# Reading a nanobody interface, change by change: an Xcc1710-like domain protein as target

The target is an Xcc1710-like domain-containing protein from Nitrosomonadales; the sequence used here may be one domain of it. The binder is a nanobody, a single antibody domain of 122 residues that reaches its target mainly through three loops, CDR1, CDR2 and CDR3. No laboratory measurements stand behind this account: structures and binding effects alike are computational predictions.

Target sequence: MLPAHSKFVIHNDAANPAFRLTRAPANLYTRRNLYTYEVIVKLHLANLGETKLFTDYSDTHVSVNRERFETCIVVMGEEVRTDWNASNFDALTEAHFEYFLALKPEVILMGTGIAQRFAHPRLYRALTNAGIGVEFMDTPAACRTYNILAEEGRKVIAAILF

Starting nanobody: QVQLQESGGGLVQAGGSLRLSCAKSGRGSIIFTMGWFRQAPGKEREFVAAIKLFADSPNYADSVKGRFTILRDKGMNTAYLQMNSLEPEDTAVYYCAASRRFSFRAEDVNFWGQGTQVTVSS

Predicted starting complex, target first:
């Protein structure tokens, strides 16, 4: 043991964000601490490696493992992805559907907002040709159906729009 | 592989009732919709009833509304067709069907049962 060299090797992590988060500090919502905690909580939840399930939804949001999302997301297995870059249903392109090819799900549940809407089959032809199912439903139905199938261990994706 | 096993067909007098069952077994595709089609001699196969399994939401052909009821078990492995007030024109081979889609046109069906005869005598 080299105590003097330990001073140079020991990295000062006095601002350990995970430790502070687990201690639930009384000033959690101060401007400086709030930003740090929000980033750490989102990264921690997104990377916990636990099954992701929808826990709430409305016309303008969904919650996954109690984390709120107000933008379009993709939920699968143990992750929530925010890199789909879909802005709304009417702006969907072939590239938005081709995003799922590398993920190789059994079926994609497309939550299309407050009402069920259908994309032209031409937009998701690549998925159909690869044997990947695509089903369109309103977003509340997508959330409920996803939870059932995910809890059964099926390889499904929920793609959420508003 | 998904397999469908039908039961419950037979001969019944007009005004009578029958209950068809269709058990889905095997590991395979996710099934979103189950239901029945029927085919009378000399006619095309026609839709009778369907149930969206996850929504527990039935749909019926107009010709059977109010007389037929489609149900499924909580495990979503068996569909039942309760047929009441049967008429001679209900005579047909009844085919259980399962779809990987919510839509349930004949071309949407991925798995068919072997069919069971229902005969309604006057």
């Amino acid at each position: 043991m080299l105590p003097a060299h330990s001073k140079f090797v020991i990295h000062n992590d006095a601002a350990n964000p995970a430790f502070r988060l687990t201690r639930a500090p009384a000033n959690l919502y101060t401007r400086r601490n709030l930003y740090t905690y929000e980033v750490i909580v989102k990264l921690h939840l997104a990377n916990l490696g636990e099954t992701k399930l929808f826990t709430d939804y409305s016309d303008t949001h969904v919650s996954v493992n109690r984390e709120r999302f107000e933008t379009c997301i993709v939920v699968m297995g143990e992750e929530v992805r925010t890199d789909w870059n879909a802005s709304n249903f009417d702006a969907l392109t072939e590239a938005h559907f081709e995003y799922f090819l590398a993920l190789k799900p059994e079926v994609i549940l497309m939550g299309t907002g407050i009402a069920q809407r259908f994309a032209h089959p031409r937009l998701y032809r690549a998925l159909t040709n690869a044997g990947i199912g695509v089903e369109f439903m309103d977003t509340p139905a997508a959330c409920r159906t996803y939870n059932i199938l995910a809890e059964e261990g099926r390889k499904v994706i929920a793609a959420i729009l508003f | 592989q998904v397999q469908l096993q039908e039961s419950g067909g037979g001969l019944v007098q007009a005004g009578g009732s029958l209950r068809l069952s269709c058990a889905k077994s095997g590991r395979g595709s996710i099934i979103f919709t189950m239901g029945w089609f029927r085919q009378a001699p000399g006619k095309e196969r026609e839709f009778v009833a369907a149930i969206k399994l996850f929504a527990d939401s039935p749909n019926y052909a107009d010709s059977v509304k109010g007389r037929f009821t489609i149900l499924r078990d909580k495990g979503m492995n068996t569909a039942y067709l309760q047929m009441n007030s049967l008429e001679p024109e209900d005579t047909a081979v009844y085919y259980c069907a399962a779809s990987r889609r919510f839509s349930f046109r004949a071309e949407d069906v991925n798995f068919w049962g072997q069919g069971t005869q229902v005969t309604v005598s006057s």

Both chains are numbered sequentially from their first residue, so nanobody numbers may differ from standard antibody schemes.

The site on the target combines a greasy patch with a charged rim. Helix residues Thr145, Ile148 and Leu149 lie near strand residues Val107, Leu109, Glu135 and Met137, while Glu106 and Arg154 sit in loops at the edge. In the starting model, the binder's Ile30 and Phe32 (CDR1) and Phe54 (CDR2) cover much of the greasy surface. Phe102 (CDR3) rests against the target's Met137, and its backbone hydrogen-bonds to Glu135. This starting nanobody is the first baseline, and each design below is compared with the baseline of its moment.

## F54Y and A55V

Both changes fall in CDR2, facing the target's helix. Together they are predicted to be strongly advantageous, and the design becomes the new baseline. Tyr54 keeps the contacts Phe54 had with the target's Thr145, Ile148 and Leu149. Position 55, previously without a steady contact, now lightly meets Ala141 and Thr145. Valine's extra bulk may help there, but these small differences do not explain so large a gain.

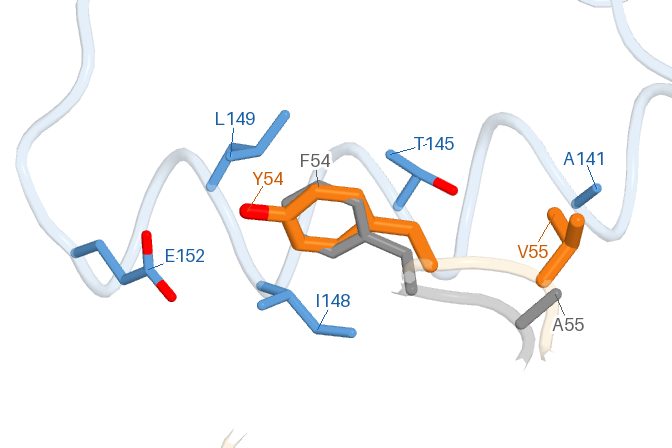
F54Y and A55V beside target residues Ala141, Thr145, Ile148, Leu149 and Glu152; old side chains are gray, new ones orange and target residues blue. Dashes in these pictures mark polar contacts in a single prediction; a bond that most other predictions lack is treated as absent in the text.

## V55N and F102V

One change is in CDR2, the other in CDR3. The pair is predicted to impair binding severely, so the baseline stands. Asn55 still makes only light contact, now with the target's Ala141 and Arg144. Val102 keeps the backbone hydrogen bond to Glu135 but loses the packing against Met137. The smaller side chain probably leaves that greasy contact unfilled, though the two changes are not separated.

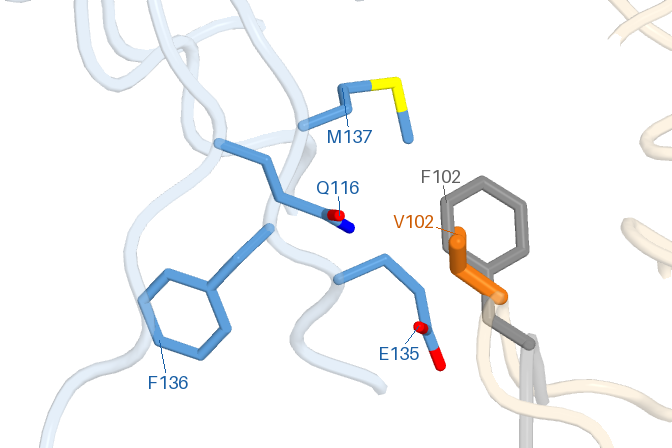
F102V beside target residues Gln116, Glu135, Phe136 and Met137.

## S29T, F32K and Y54Q

Two CDR1 positions and one in CDR2 change at once. The predicted effect is strongly negative, and the baseline is kept. In that baseline, Phe32 lies against the target's Val107, Leu109, Glu135 and Leu149, Tyr54 covers the helix, and Ser29 only grazes Arg154. The new model gives no dependable placement, so its contacts cannot be read. A likely factor is the swap of two aromatic side chains for polar ones, one of them charged, over a largely greasy surface.

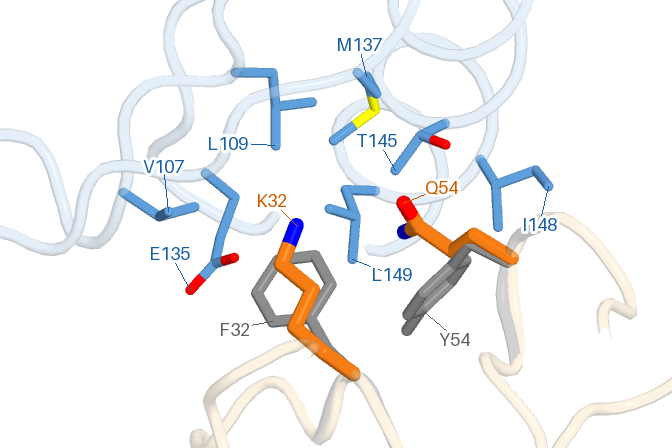
F32K and Y54Q laid onto the earlier design's pose, with target residues Val107, Leu109, Glu135, Met137, Thr145, Ile148 and Leu149.

## Y54N and F102H

These changes touch CDR2 and CDR3. The design is predicted to be far weaker than the baseline, which remains in place. Tyr54 had packed on Thr145, Ile148 and Leu149 of the target, and Phe102 on Met137. Neither replacement can be placed reliably. Asparagine is smaller and more polar than tyrosine, which plausibly suits the greasy helix face less well; histidine's share of the loss remains unknown.

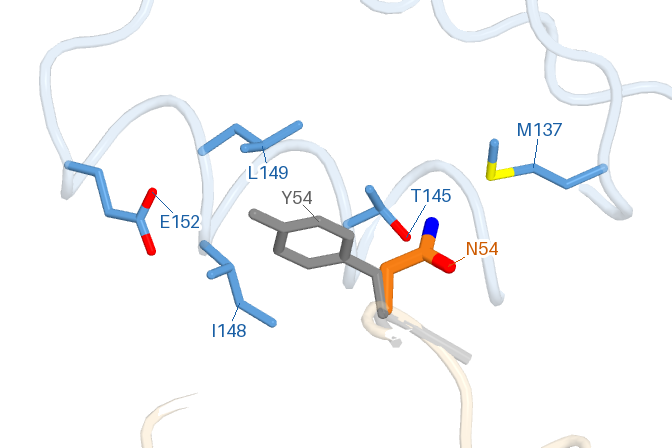
Y54N laid onto the earlier design's pose, with target residues Met137, Thr145, Ile148, Leu149 and Glu152.

## G28R, R101L and F102D

Here one CDR1 residue and two CDR3 neighbors change. The modelled interface deteriorates sharply, and the baseline does not move. Before the change, Gly28 offers a backbone hydrogen bond to the target's Arg154, Arg101 lightly meets Glu135, and Phe102 packs on Met137. The altered complex has no trustworthy pose. Charge offers one reasonable inference: the design removes a positive side chain near the target's negative Glu135 and adds a negative one close by.

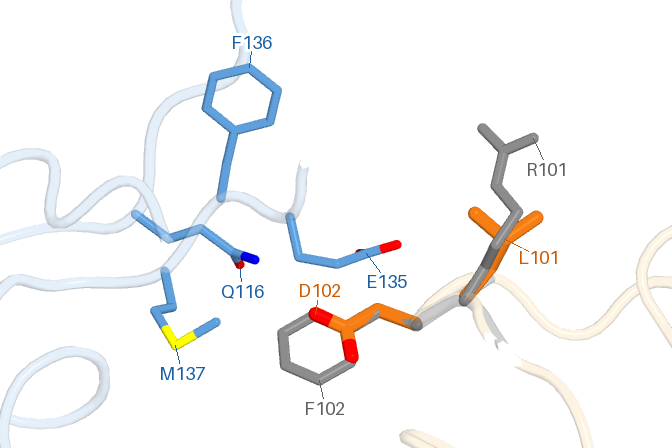
R101L and F102D laid onto the earlier design's pose, with target residues Gln116, Glu135, Phe136 and Met137.

## G28F and I30T

Both positions belong to CDR1, at the rim of the site. This pair is predicted to be highly damaging, and the baseline carries on unchanged. Ile30 had packed on the target's Glu106, Leu149 and Arg154, while Gly28 had bonded to Arg154 through its backbone. The contacts of the new side chains are uncertain. Threonine is more polar than isoleucine and may give up some greasy contact, but the bulky Phe28 could matter just as much.

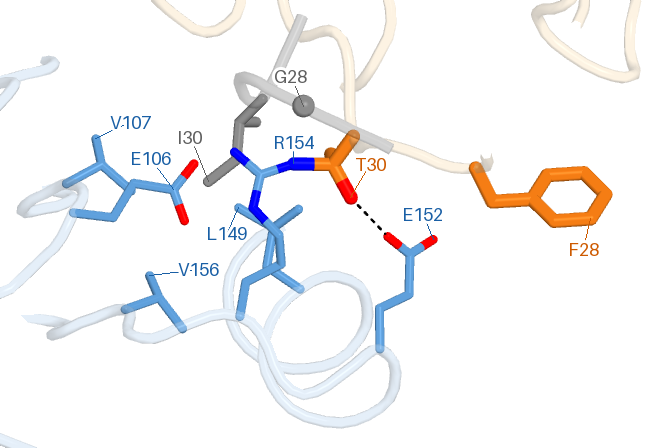
G28F and I30T beside target residues Glu106, Val107, Leu149, Glu152, Arg154 and Val156.

## Y54W and F102L

CDR2 receives a larger aromatic residue and CDR3 a greasy but non-aromatic one. Predicted binding again falls by a wide margin, leaving the baseline as it was. Tyr54's contacts with the target's helix and Phe102's with Met137 are both put at risk, yet the model is too unsure to show what replaces them. Since both newcomers are hydrophobic, greasiness alone does not seem to be enough; size or shape may matter too.

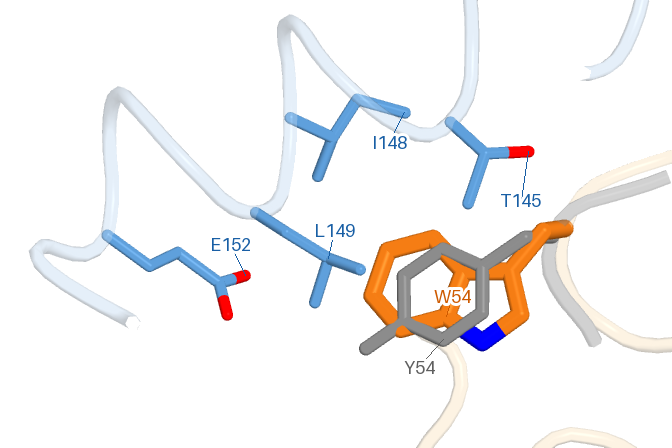
Y54W beside target residues Thr145, Ile148, Leu149 and Glu152.

## G28S, S29P and R100K

Two neighboring CDR1 residues change, along with one in CDR3. The design is predicted to improve binding, by a clear but not dramatic step, and becomes the baseline. Ser28 loses the backbone hydrogen bond to the target's Arg154, but the backbone of the binder's Arg27 now makes one. Ser28 and Pro29 both lightly meet Glu106 and Arg154. Lys100 keeps the slight contact with Glu135, as might be expected when one positive side chain replaces another. Which change brings the benefit is not resolved.

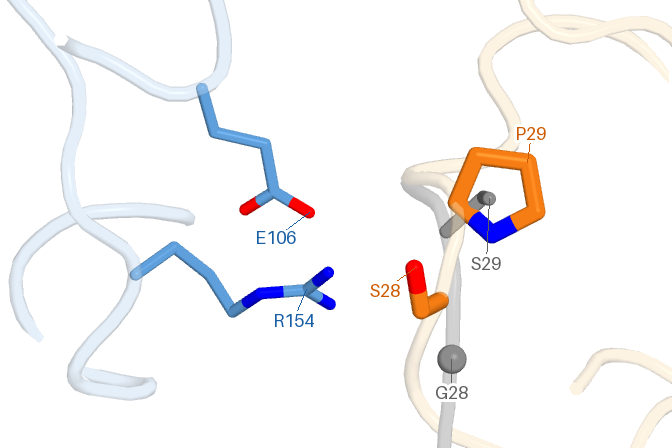
G28S and S29P beside target residues Glu106 and Arg154.

## F32R, Y54V and K100E

The three changes span all three CDRs. They are predicted to be severely damaging, so the baseline holds. In it, Phe32 now reaches the target's Thr145 as well as Val107, Leu109, Glu135 and Leu149, and Tyr54 still covers the helix. No reliable arrangement emerges for the new side chains. One plausible contributor is Glu100, which would put a negative charge near the target's negative Glu135.

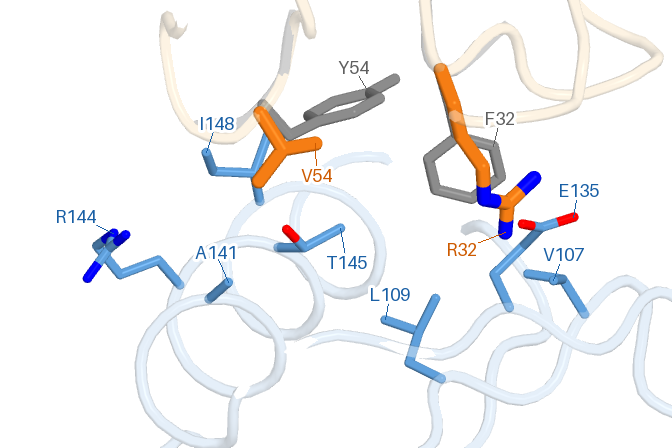
F32R and Y54V laid onto the earlier design's pose, with target residues Val107, Leu109, Glu135, Ala141, Arg144, Thr145 and Ile148.

## I30V and F32Y

These are two conservative-looking changes in CDR1. Even so, the predicted effect is strongly negative, and the baseline persists. Ile30 had packed on Glu106, Leu149 and Arg154 of the target, with Phe32 on the neighboring greasy patch. The model cannot settle where Val30 and Tyr32 go. Tyrosine adds a polar hydroxyl and valine is slightly smaller than isoleucine; either could disturb a close fit, but the contacts do not show which does.

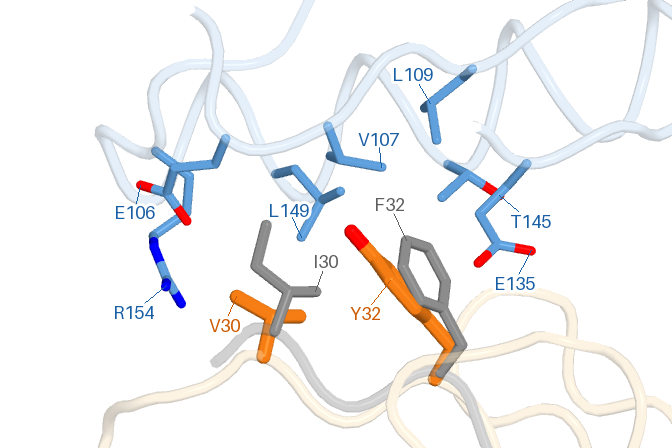
I30V and F32Y beside target residues Glu106, Val107, Leu109, Glu135, Thr145, Leu149 and Arg154.

## I30W and R101H

A CDR1 residue grows and a CDR3 arginine is replaced. The outcome is a large predicted loss, and the baseline survives. Arg101 in the baseline forms a salt bridge with the target's Glu135, and Ile30 fills its spot by Glu106, Leu149 and Arg154. Neither new contact set can be trusted. Histidine carries positive charge less dependably than arginine, so a weakened salt bridge is one possible reason; the bulk of Trp30 is another uncertainty.

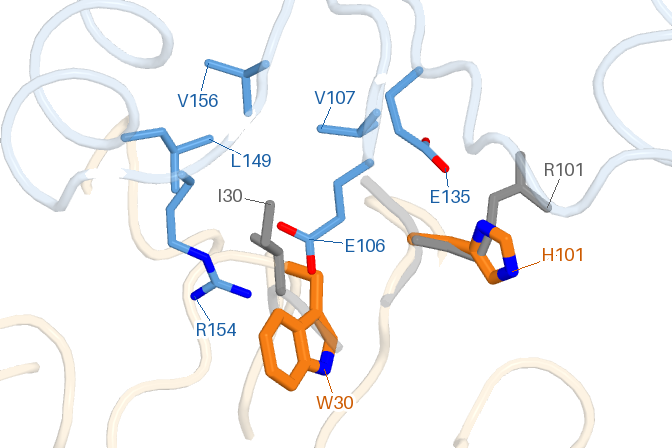
I30W and R101H laid onto the earlier design's pose, with target residues Glu106, Val107, Glu135, Leu149, Arg154 and Val156.

## Y54R and F102V

CDR2 gains a positive charge while CDR3 loses an aromatic ring. The modelled interface is much poorer, and the baseline is retained. Tyr54 had lain along Thr145, Ile148 and Leu149 of the target, and Phe102 against Glu135 and Met137. The new pose is too uncertain to interpret. A charged arginine is probably a poor match for the greasy helix contacts, although F102V may contribute as well.

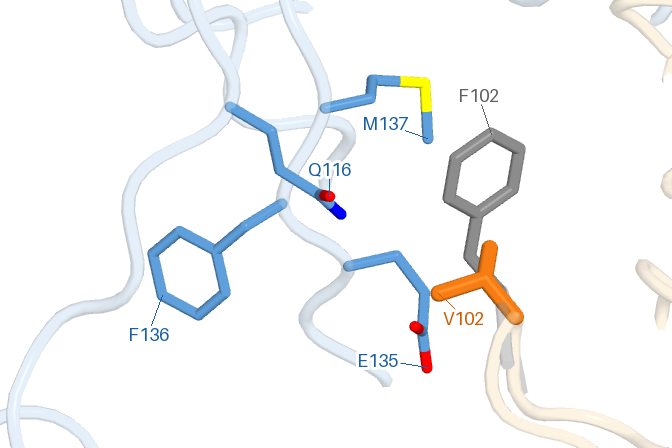
F102V laid onto the earlier design's pose, with target residues Gln116, Glu135, Phe136 and Met137.

## R27D and F32W

Both changes lie in CDR1. They are predicted to harm binding greatly, and the baseline stays put. Arg27's side chain had hydrogen-bonded to the backbone of the target's Glu152, while its own backbone bonded to Arg154. An aspartate near Arg154 might look attractive on charge alone, yet the pair fares badly and its pose is unreliable. Losing arginine's long, hydrogen-bonding side chain may be part of the cost, as may the larger ring at position 32.

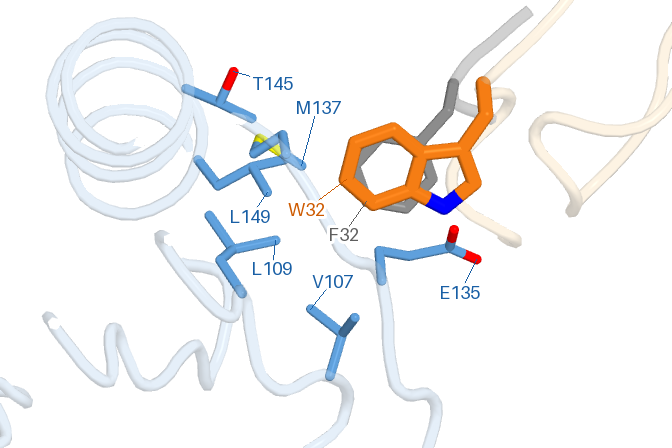
F32W beside target residues Val107, Leu109, Glu135, Met137, Thr145 and Leu149.

## Y54H and R101P

One change is in CDR2, the other in CDR3. Binding is predicted to suffer heavily, and the baseline is not replaced. This time the contacts can be compared: His54 keeps Thr145 and Leu149 of the target but loses Ile148, while Pro101 only grazes Glu135 where Arg101 had made a salt bridge. Proline has no charge with which to answer Glu135, a likely part of the loss.

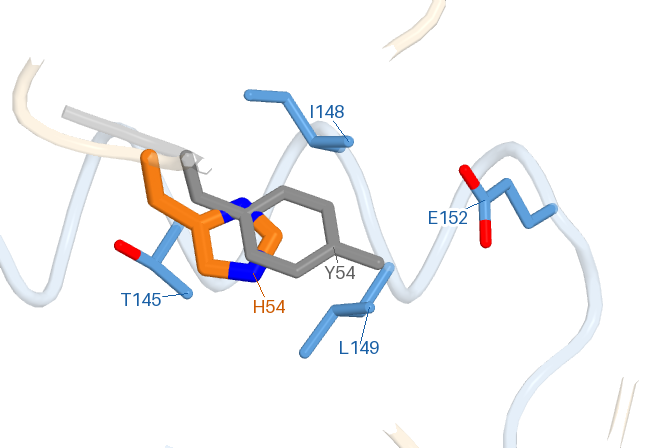
Y54H beside target residues Thr145, Ile148, Leu149 and Glu152.

## T33V and S103D

The first change is in CDR1, the second in CDR3. Together they are predicted to be advantageous, a clear gain, and the design becomes the baseline. Position 33 has no steady target contact before or after. Position 103 had none either, but Asp103 now hydrogen-bonds to the target's Gln116 and packs on Phe118. These new contacts are a plausible source of the improvement, though T33V was not tested apart from them.

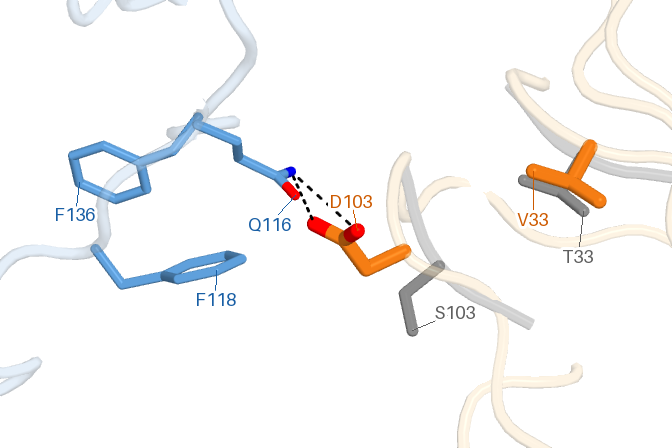
T33V and S103D beside target residues Gln116, Phe118 and Phe136.

## The best design

This last baseline is the best design overall, with predicted binding far better than the start and a confidently modelled interface.

Final nanobody: QVQLQESGGGLVQAGGSLRLSCAKSGRSPIIFVMGWFRQAPGKEREFVAAIKLYVDSPNYADSVKGRFTILRDKGMNTAYLQMNSLEPEDTAVYYCAASKRFDFRAEDVNFWGQGTQVTVSS

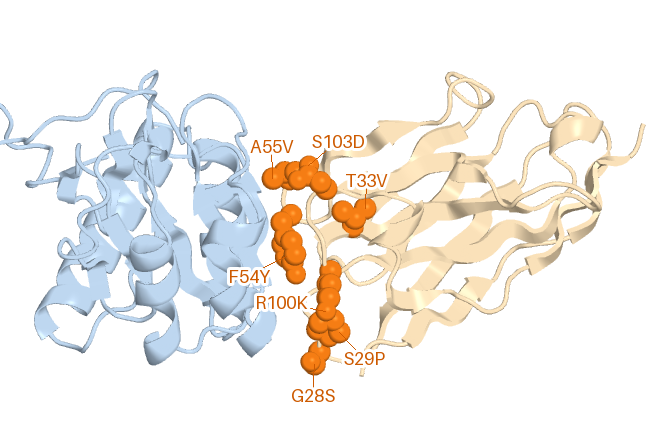
The whole final complex, with the target pale blue, the binder pale orange and the side chains that differ from the start shown as orange spheres.

## What this target wants from a binder

The predictions favor a greasy, closely fitted core. Binder position 54 does best as tyrosine over the target's Thr145, Ile148 and Leu149; glutamine, asparagine, tryptophan, valine, arginine and histidine all appear in much weaker designs. Position 32 favors phenylalanine over lysine, arginine, tyrosine or tryptophan. Position 102 likewise favors phenylalanine, beside Met137, over valine, leucine, histidine or aspartate. At position 30, isoleucine is preferred to threonine, valine or tryptophan. Each of these replacements was made alongside others, so the individual costs remain uncertain.

Around that core, charge and polarity seem to matter. Arginine at position 101 pairs with the target's Glu135, and designs with leucine, histidine or proline there do badly. A positive residue at position 100 also looks sensible, while glutamate appears only in a losing combination. Near the target's Arg154, arginine at 27 and a small residue at 28 accompany the better predictions. Valine at 55 and aspartate at 103, which reaches Gln116 and Phe118, belong to winning combinations too.

What the predictions advise against is polar or charged side chains over the greasy patch, negative charge near Glu135, and the assumption that a similar residue will do: even the modest pair I30V and F32Y is predicted to be costly.